# Mutating a minibinder against bacterial dihydrofolate reductase

Target, bacterial dihydrofolate reductase: MKVSVYIATSLDGFIARNNGALDWLPGIESADAPEGEDYGYHEFMDSIDILVMGRKTFETVLSFEGDWPYGDKRMIILSSQTVSIPSKVSDTVESSSCTPAELIEKLSEEGFQHVYVDGGKTIQGFLKAGLIDELIITRIPVLIGSGIPLFGEADTDIKLRHLQTHTFPNGLVQSRYQVI

Starting binder: GATFLFWPIYINFNQIMFLYKLLKKLLEDDDIDDDEKEERADELREKLRRAMKSFIDLFKKNNLKLPALDNFDEDDIDDFDFDKFDKEFRKIFQ

Every structure here is computed, and every binding outcome is inferred from those structures without measurement.

## F to D at position 6, I to V at position 11, I to L at position 92

True or false: these mutations weaken predicted binding relative to the template, meaning the best design so far.

Result: True, predicted binding weakens. In the template, binder F6 and I11 in helix 1 rest against target F64, P69, Y70, L25 and Y39, while binder I92 in helix 4 also meets target F64. The mutant cannot be placed reliably, so its contacts are unknown. Putting a charge among nonpolar side chains is a plausible cause.

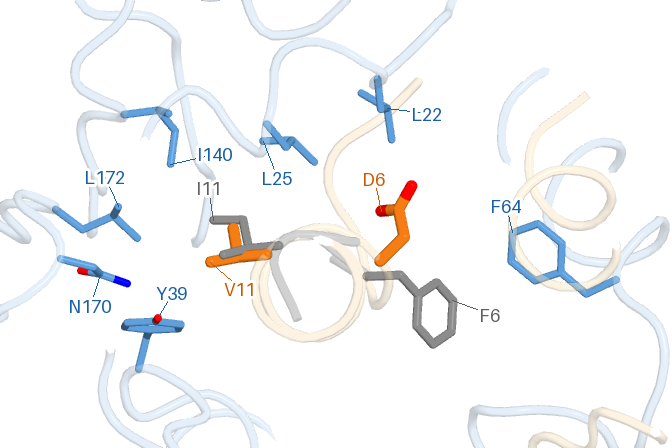
I to V at position 11 and F to D at position 6 near target L25, Y39 and F64, with old side chains gray, new ones orange and target residues blue. The close-ups each come from a single predicted structure, whose polar contacts are dashed; the text follows the consensus of the predictions, so the two can differ.

## L to F at position 5, N to D at position 12, Q to N at position 15

Is there any binding benefit from this trio in helix 1?

Result: None, it is a predicted liability. Binder F5 keeps target Y41 and Y70 but loses M45 and Y116. Binder D12 gives up the hydrogen bonds to the backbone of target G36 and E37, and the shorter N15 only skims target I28 and its neighbours. Any of these losses could contribute.

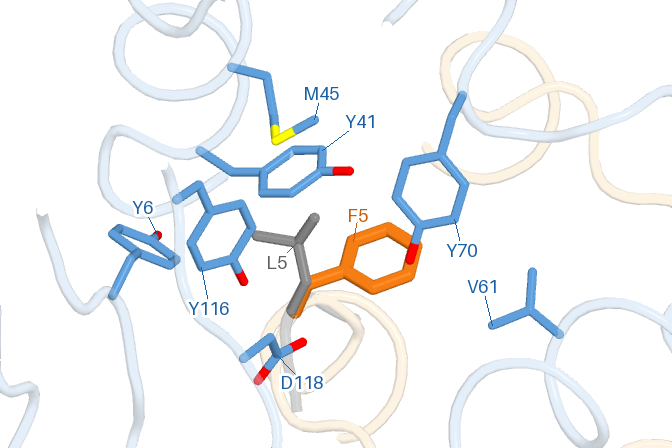
L to F at position 5, with target Y41, M45, Y70 and Y116.

## A to F at position 2, T to S at position 3, I to N at position 11

I'm tempted to drop this mutant from the panel. Would I miss a better binder?

Result: No, drop it, as predicted binding declines. In the binder's opening loop, F2 gains target L22 and F64, but S3 trades target V61, F64 and a hydrogen bond to D118 for one to Y70. Binder N11 hydrogen-bonds to target Y39 but leaves L25. The new contacts may not repay the lost ones.

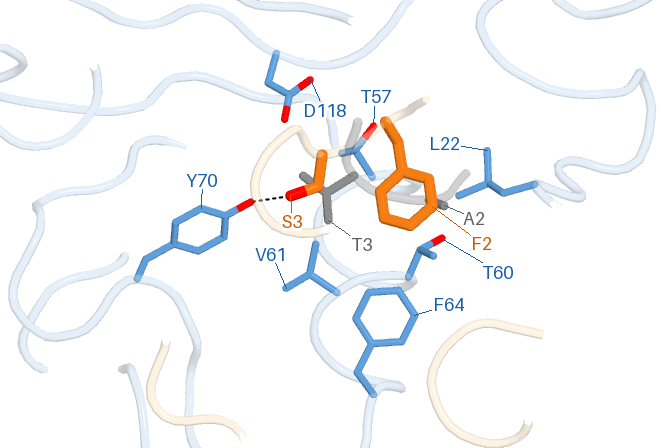
T to S at position 3 and A to F at position 2, with target L22, F64, Y70 and D118.

## N to F at position 12

I need a binder at least as good as the template. Does N to F at position 12 clear that bar?

Result: No, its predicted binding falls short. The amide of binder N12 hydrogen-bonds to the backbone of target G36 and E37, whereas the ring merely brushes target P34. This loop probably needs a hydrogen-bond donor, which both F and the earlier D lack.

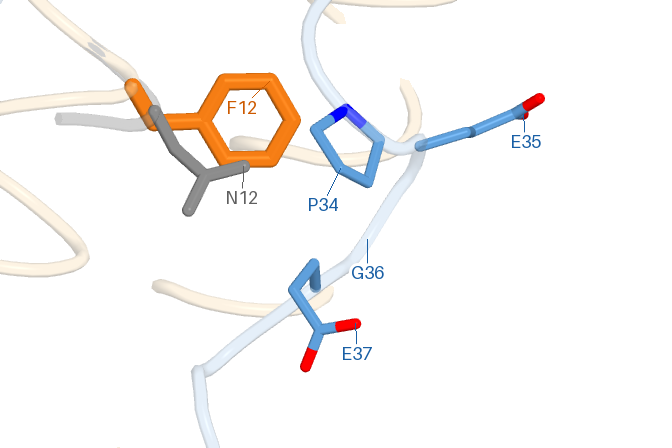
N to F at position 12, with target P34, G36 and E37.

## A to L at position 51

Would A to L at position 51 compromise the binder's hold on the target?

Result: Unlikely, as the predicted hold stays about the same. The longer side chain in helix 2 settles against target E35, which A51 hardly reached. Binder S54 gains a hydrogen bond to the target G36 backbone, but binder K47 loses its salt bridge to target D32, perhaps cancelling the gains. The template stands.

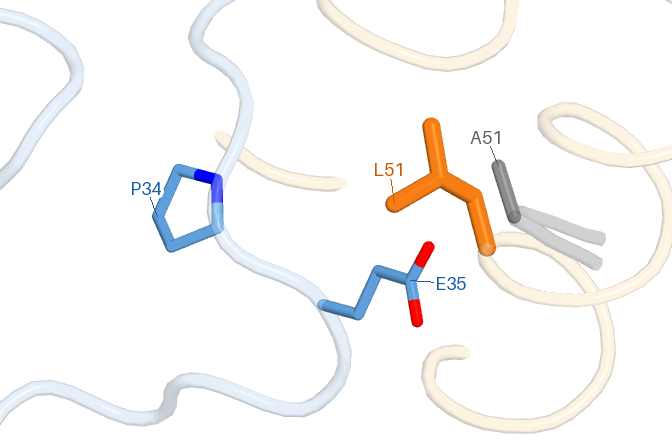
A to L at position 51, with target P34 and E35.

## N to Y at position 62

Were the binder to carry N to Y at position 62, how would it fare against the template?

Result: Likely on par, by prediction. At the end of binder helix 2, a hydrogen bond to target Y41 gives way to a ring lying against that residue. A tyrosine offers both a hydroxyl and a flat face, so either partner may serve. The template keeps N62.

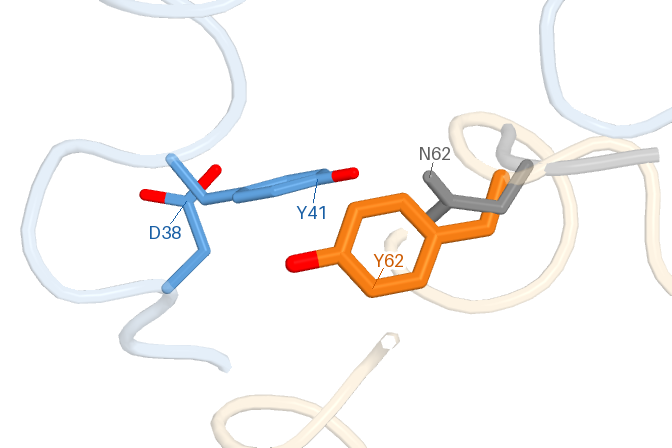
N to Y at position 62, with target D38 and Y41.

## F to Y at position 18, E to K at position 39, S to G at position 54

True or false: these mutations make the binder weaker.

Result: False, it is predicted to be stronger and becomes the template. Binder position 18 in helix 1 moves from target I28 to E29 and S30, polar neighbours that may suit a hydroxyl. In helix 2, position 39 has no lasting target contact either way, and G54 leaves target E35. Binder L5 also gains target M53, T57 and V61. No single mutation can be credited.

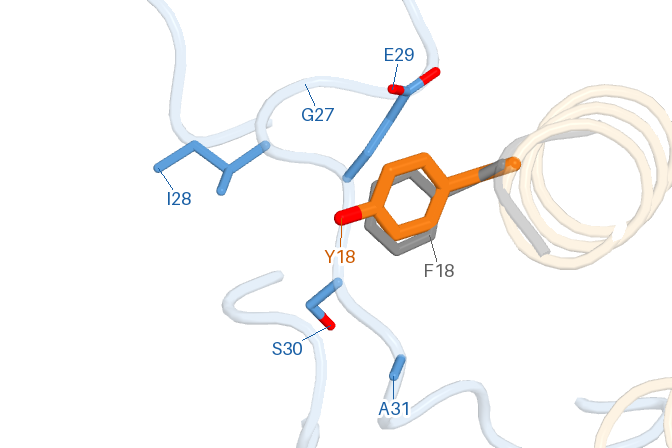
F to Y at position 18, with target I28, E29 and S30.

## I to Q at position 92

Does I to Q at position 92 bring any binding benefit?

Result: No predicted benefit, and no harm. Both side chains lean on target F64 from binder helix 4, suggesting that this contact does not require a fully nonpolar residue. The template keeps I92.

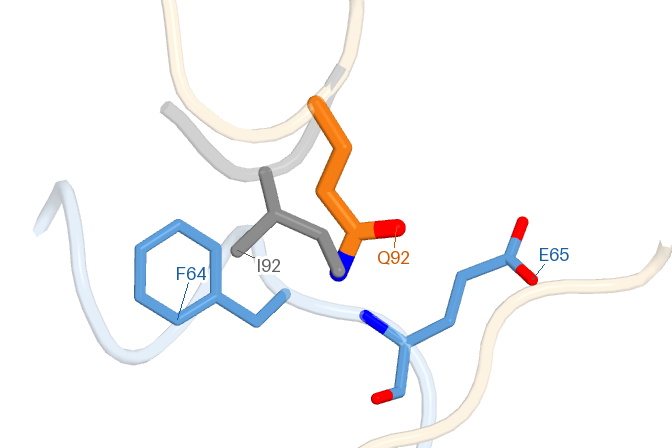
I to Q at position 92, with target F64 and E65.

## W to F at position 7, P to V at position 8, N to A at position 14

Would leaving this helix 1 mutant off the panel mean missing a better binder?

Result: Yes, keep it. It is predicted to bind better and becomes the template. Binder F7 retains target A8 and L25 and gains I140, while releasing Y6, I7, Y39 and T138. Binder F4 picks up target Y6, A8 and Y39, perhaps using room freed by the smaller ring. Binder V8 keeps target D38 and, unlike proline, has a backbone NH that may steady the helix, while A14 loosens from target P26. The gain belongs to the set.

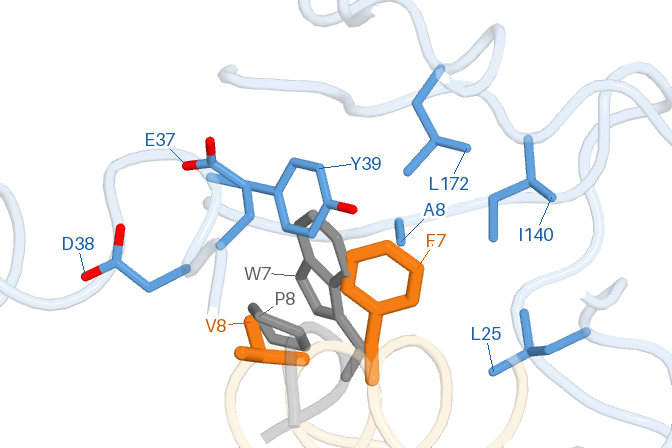
W to F at position 7 and P to V at position 8, with target A8, L25, D38 and I140.

## F to K at position 4, A to R at position 14, Y to F at position 18

If I need to match the template at least, will this mutant do?

Result: No, it is predicted to fall far short. Binder K4 keeps target Y6 and Y41 and hydrogen-bonds to T138, but loses I7, A8 and Y39. Binder R14 reaches target P26, and F18 slides toward target S30 and A31. Burying a charge in the largely nonpolar pocket of F4 is a likely cost, though the other mutations may add to it.

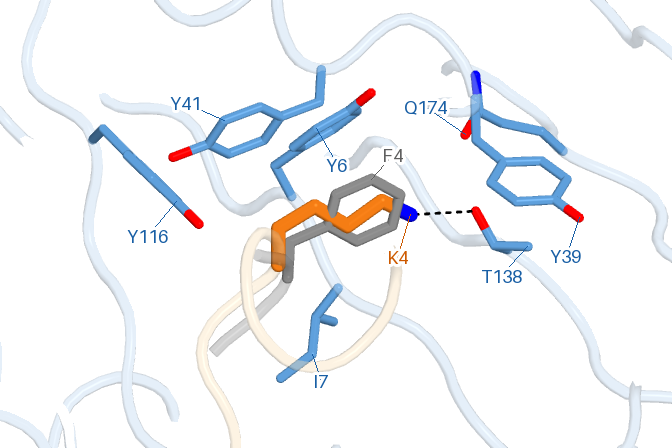
F to K at position 4, with target Y6, I7, Y39, Y41 and T138.

## L to K at position 5, N to D at position 12, L to E at position 58

Are these mutations likely to compromise the hold on the target?

Result: Yes, the modelled hold weakens. Binder K5 meets target Y41 and P69 as leucine did, but brings a charge to them. Binder D12 again forfeits the bonds to target G36 and E37, and E58 in helix 2 loses a faint contact with target H42. The loss at position 12 fits the earlier mutants there, although it is not isolated here.

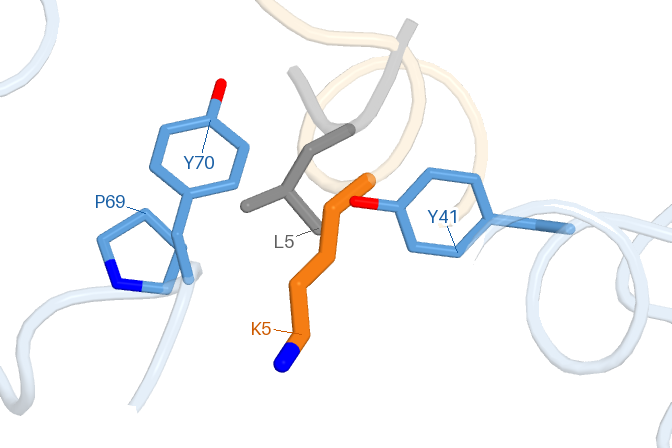
L to K at position 5, with target Y41, P69 and Y70.

## F to L at position 4

How would a binder with F to L at position 4 compare with the template?

Result: It is expected to fare worse. Binder L4 retains target Y6 and Y41 but no longer reaches I7, A8, Y39 or T138. Since leucine is also nonpolar, the pocket seems to favor the ring's size and shape, which lysine lacked too.

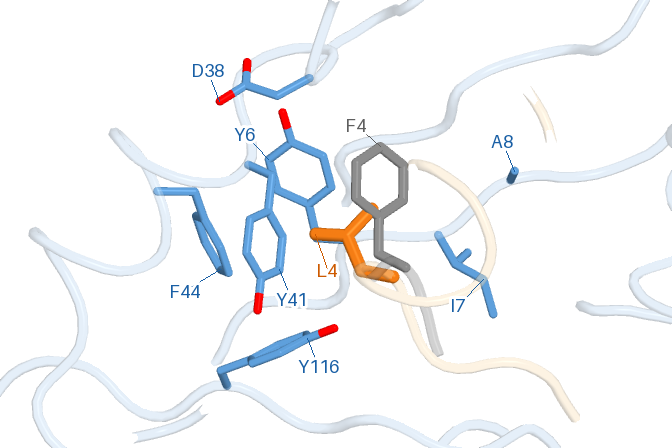
F to L at position 4, with target Y6, I7, A8 and Y41.

## L to E at position 27

True or false: L to E at position 27 weakens binding.

Result: False, predicted binding strengthens, and this mutant becomes the template. Neither side chain at this helix 1 position makes lasting contact with the target, so the contacts do not explain the gain.

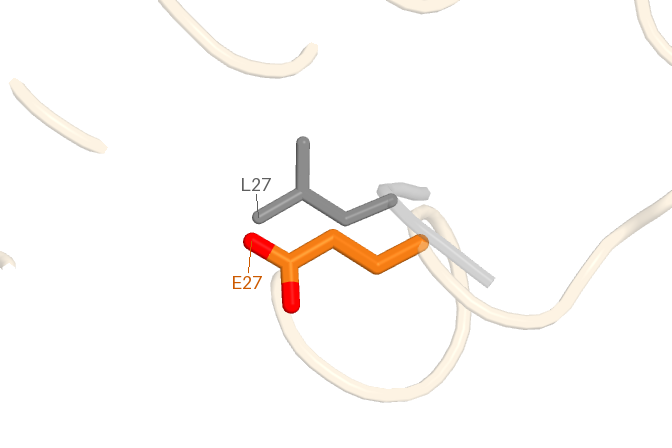
L to E at position 27, with no target residue close enough to draw.

## A to W at position 2, Y to T at position 18, N to F at position 63

Is any binding benefit expected from these three?

Result: None, together they are a predicted liability. Binder W2 gains target L22 and a hydrogen bond to the G20 backbone. However, binder T18 loses target G27 and I28, and F63, in the loop after helix 2, swaps backbone hydrogen bonds with target D67 and W68 for contact with P69. Those losses may outweigh the added bulk.

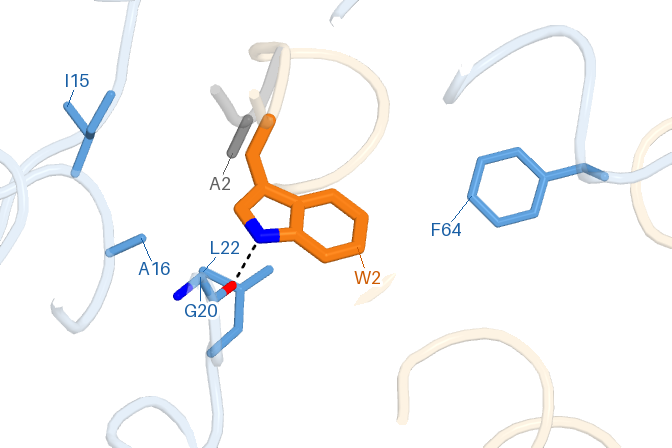
A to W at position 2, with target G20, L22 and F64.

## L to M at position 5, F to D at position 7, N to P at position 62

Suppose I drop this mutant. Do I lose a better binder?

Result: No, its predicted binding is poorer. Binder F7 lies among target A8, L25, Y39, T138, I140 and L172, of which D7 keeps only L25. Binder M5 adds target Y70, and P62 trades a hydrogen bond to target H42 for contact with P69. The whole binder shifts, plausibly because a short, charged side chain cannot fill the nonpolar site of F7.

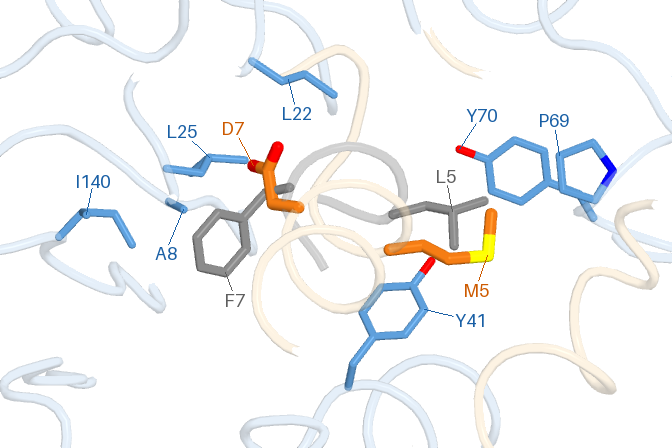
F to D at position 7 and L to M at position 5, with target A8, L25, Y70 and I140.

## Q to L at position 15

I need something no worse than the template. Does Q to L at position 15 qualify?

Result: No, it misses that bar in the prediction. Binder Q15 touches target I28 and hydrogen-bonds to its backbone. Leucine cannot make that bond and turns toward target A33 and E35, while binder F4 loses its backbone bond to target D118. A long polar side chain may help position the helix, consistent with the earlier, shorter N15.

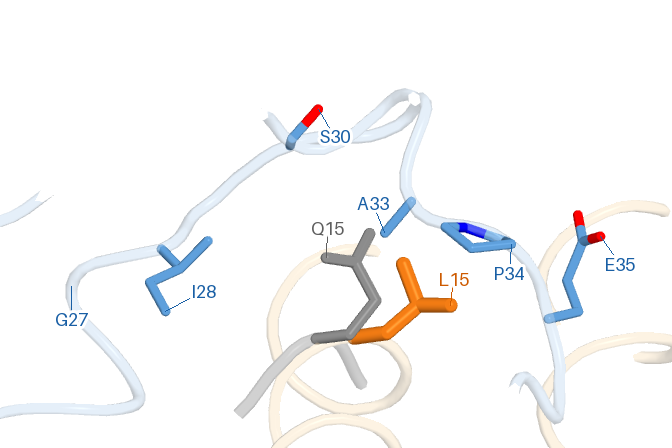
Q to L at position 15, with target I28, A33 and E35.

## Y to H at position 20

Would Y to H at position 20 loosen the binder's grip?

Result: Probably not, as the modelled grip holds level. Neither ring at this helix 1 position stays in contact with the target, which may explain the tolerance. The template keeps Y20.

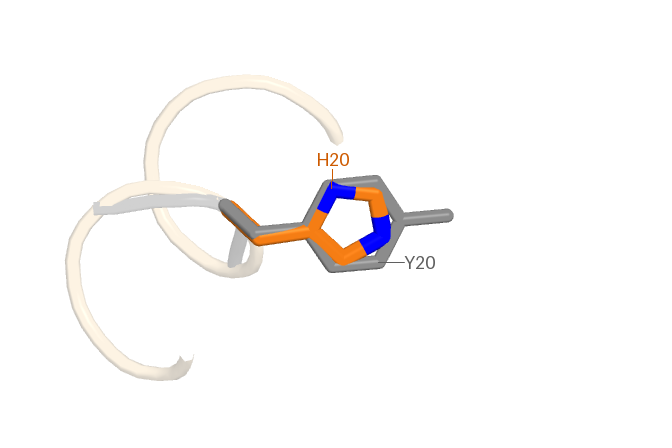
Y to H at position 20, with no target residue near enough to draw.

## Y to F at position 10, Q to M at position 15, K to W at position 61

Carrying these mutations, how would the binder fare against the template?

Result: Worse, according to the prediction. Binder F10 keeps target L22 and L25 but loses D23, and M15 gives up the hydrogen bond to target I28. In helix 2, W61 gains target Y41 and a hydrogen bond to H42, while binder N12 loses its bond to target G36. The lost polar contacts may outweigh the gains.

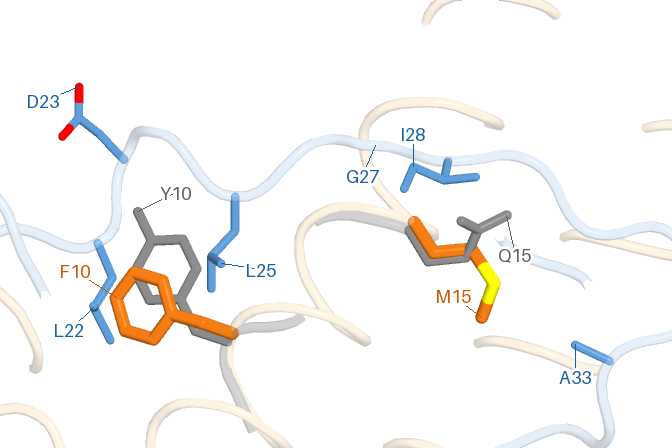
Y to F at position 10 and Q to M at position 15, with target L22, D23, L25 and I28.

## What this target wants from a binder

The best design is the last template, predicted to bind far better than the start. Its mutations leave it with F7, V8, A14, Y18, E27, K39 and G54.

Final binder: GATFLFFVIYINFAQIMYLYKLLKKLEEDDDIDDDEKEKRADELREKLRRAMKGFIDLFKKNNLKLPALDNFDEDDIDDFDFDKFDKEFRKIFQ

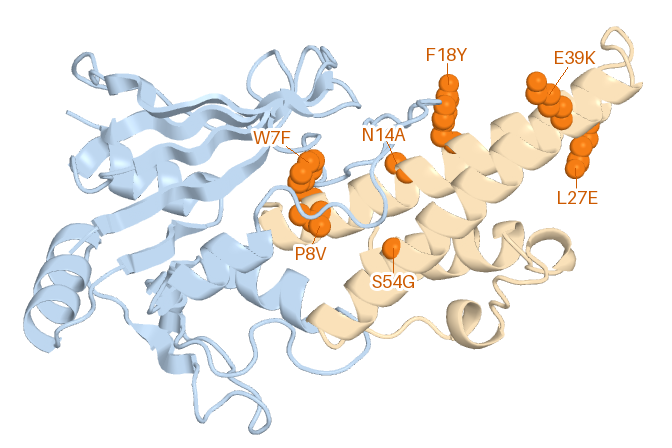
The final complex, with the target pale blue, the binder pale orange and side chains that differ from the start as orange spheres.

The predictions favor a nonpolar face on binder helix 1. It is led by an aromatic F4 against target Y6, I7, A8, Y39 and Y41, and by F7 against target A8, L25, I140 and L172. Binder L5, F6, Y10 and I11 extend that face, and Y18 covers target G27 to E29.

Alongside it, they favor amides at binder N12 and Q15 that bond to the backbone of target G36, E37 and I28. Binder R50 forms a salt bridge with target E35, and binder N63 and K65 pair with the backbone of target D67 and E65. Binder positions 20, 51, 62 and 92 tolerated the single mutations tried, and E is favored over L at position 27, away from the interface.

The predictions argue against shrinking F4 or replacing the amides at positions 12 and 15 with nonpolar side chains. Charges at binder positions 4 to 7 also look unfavorable, although each was tried only alongside other mutations.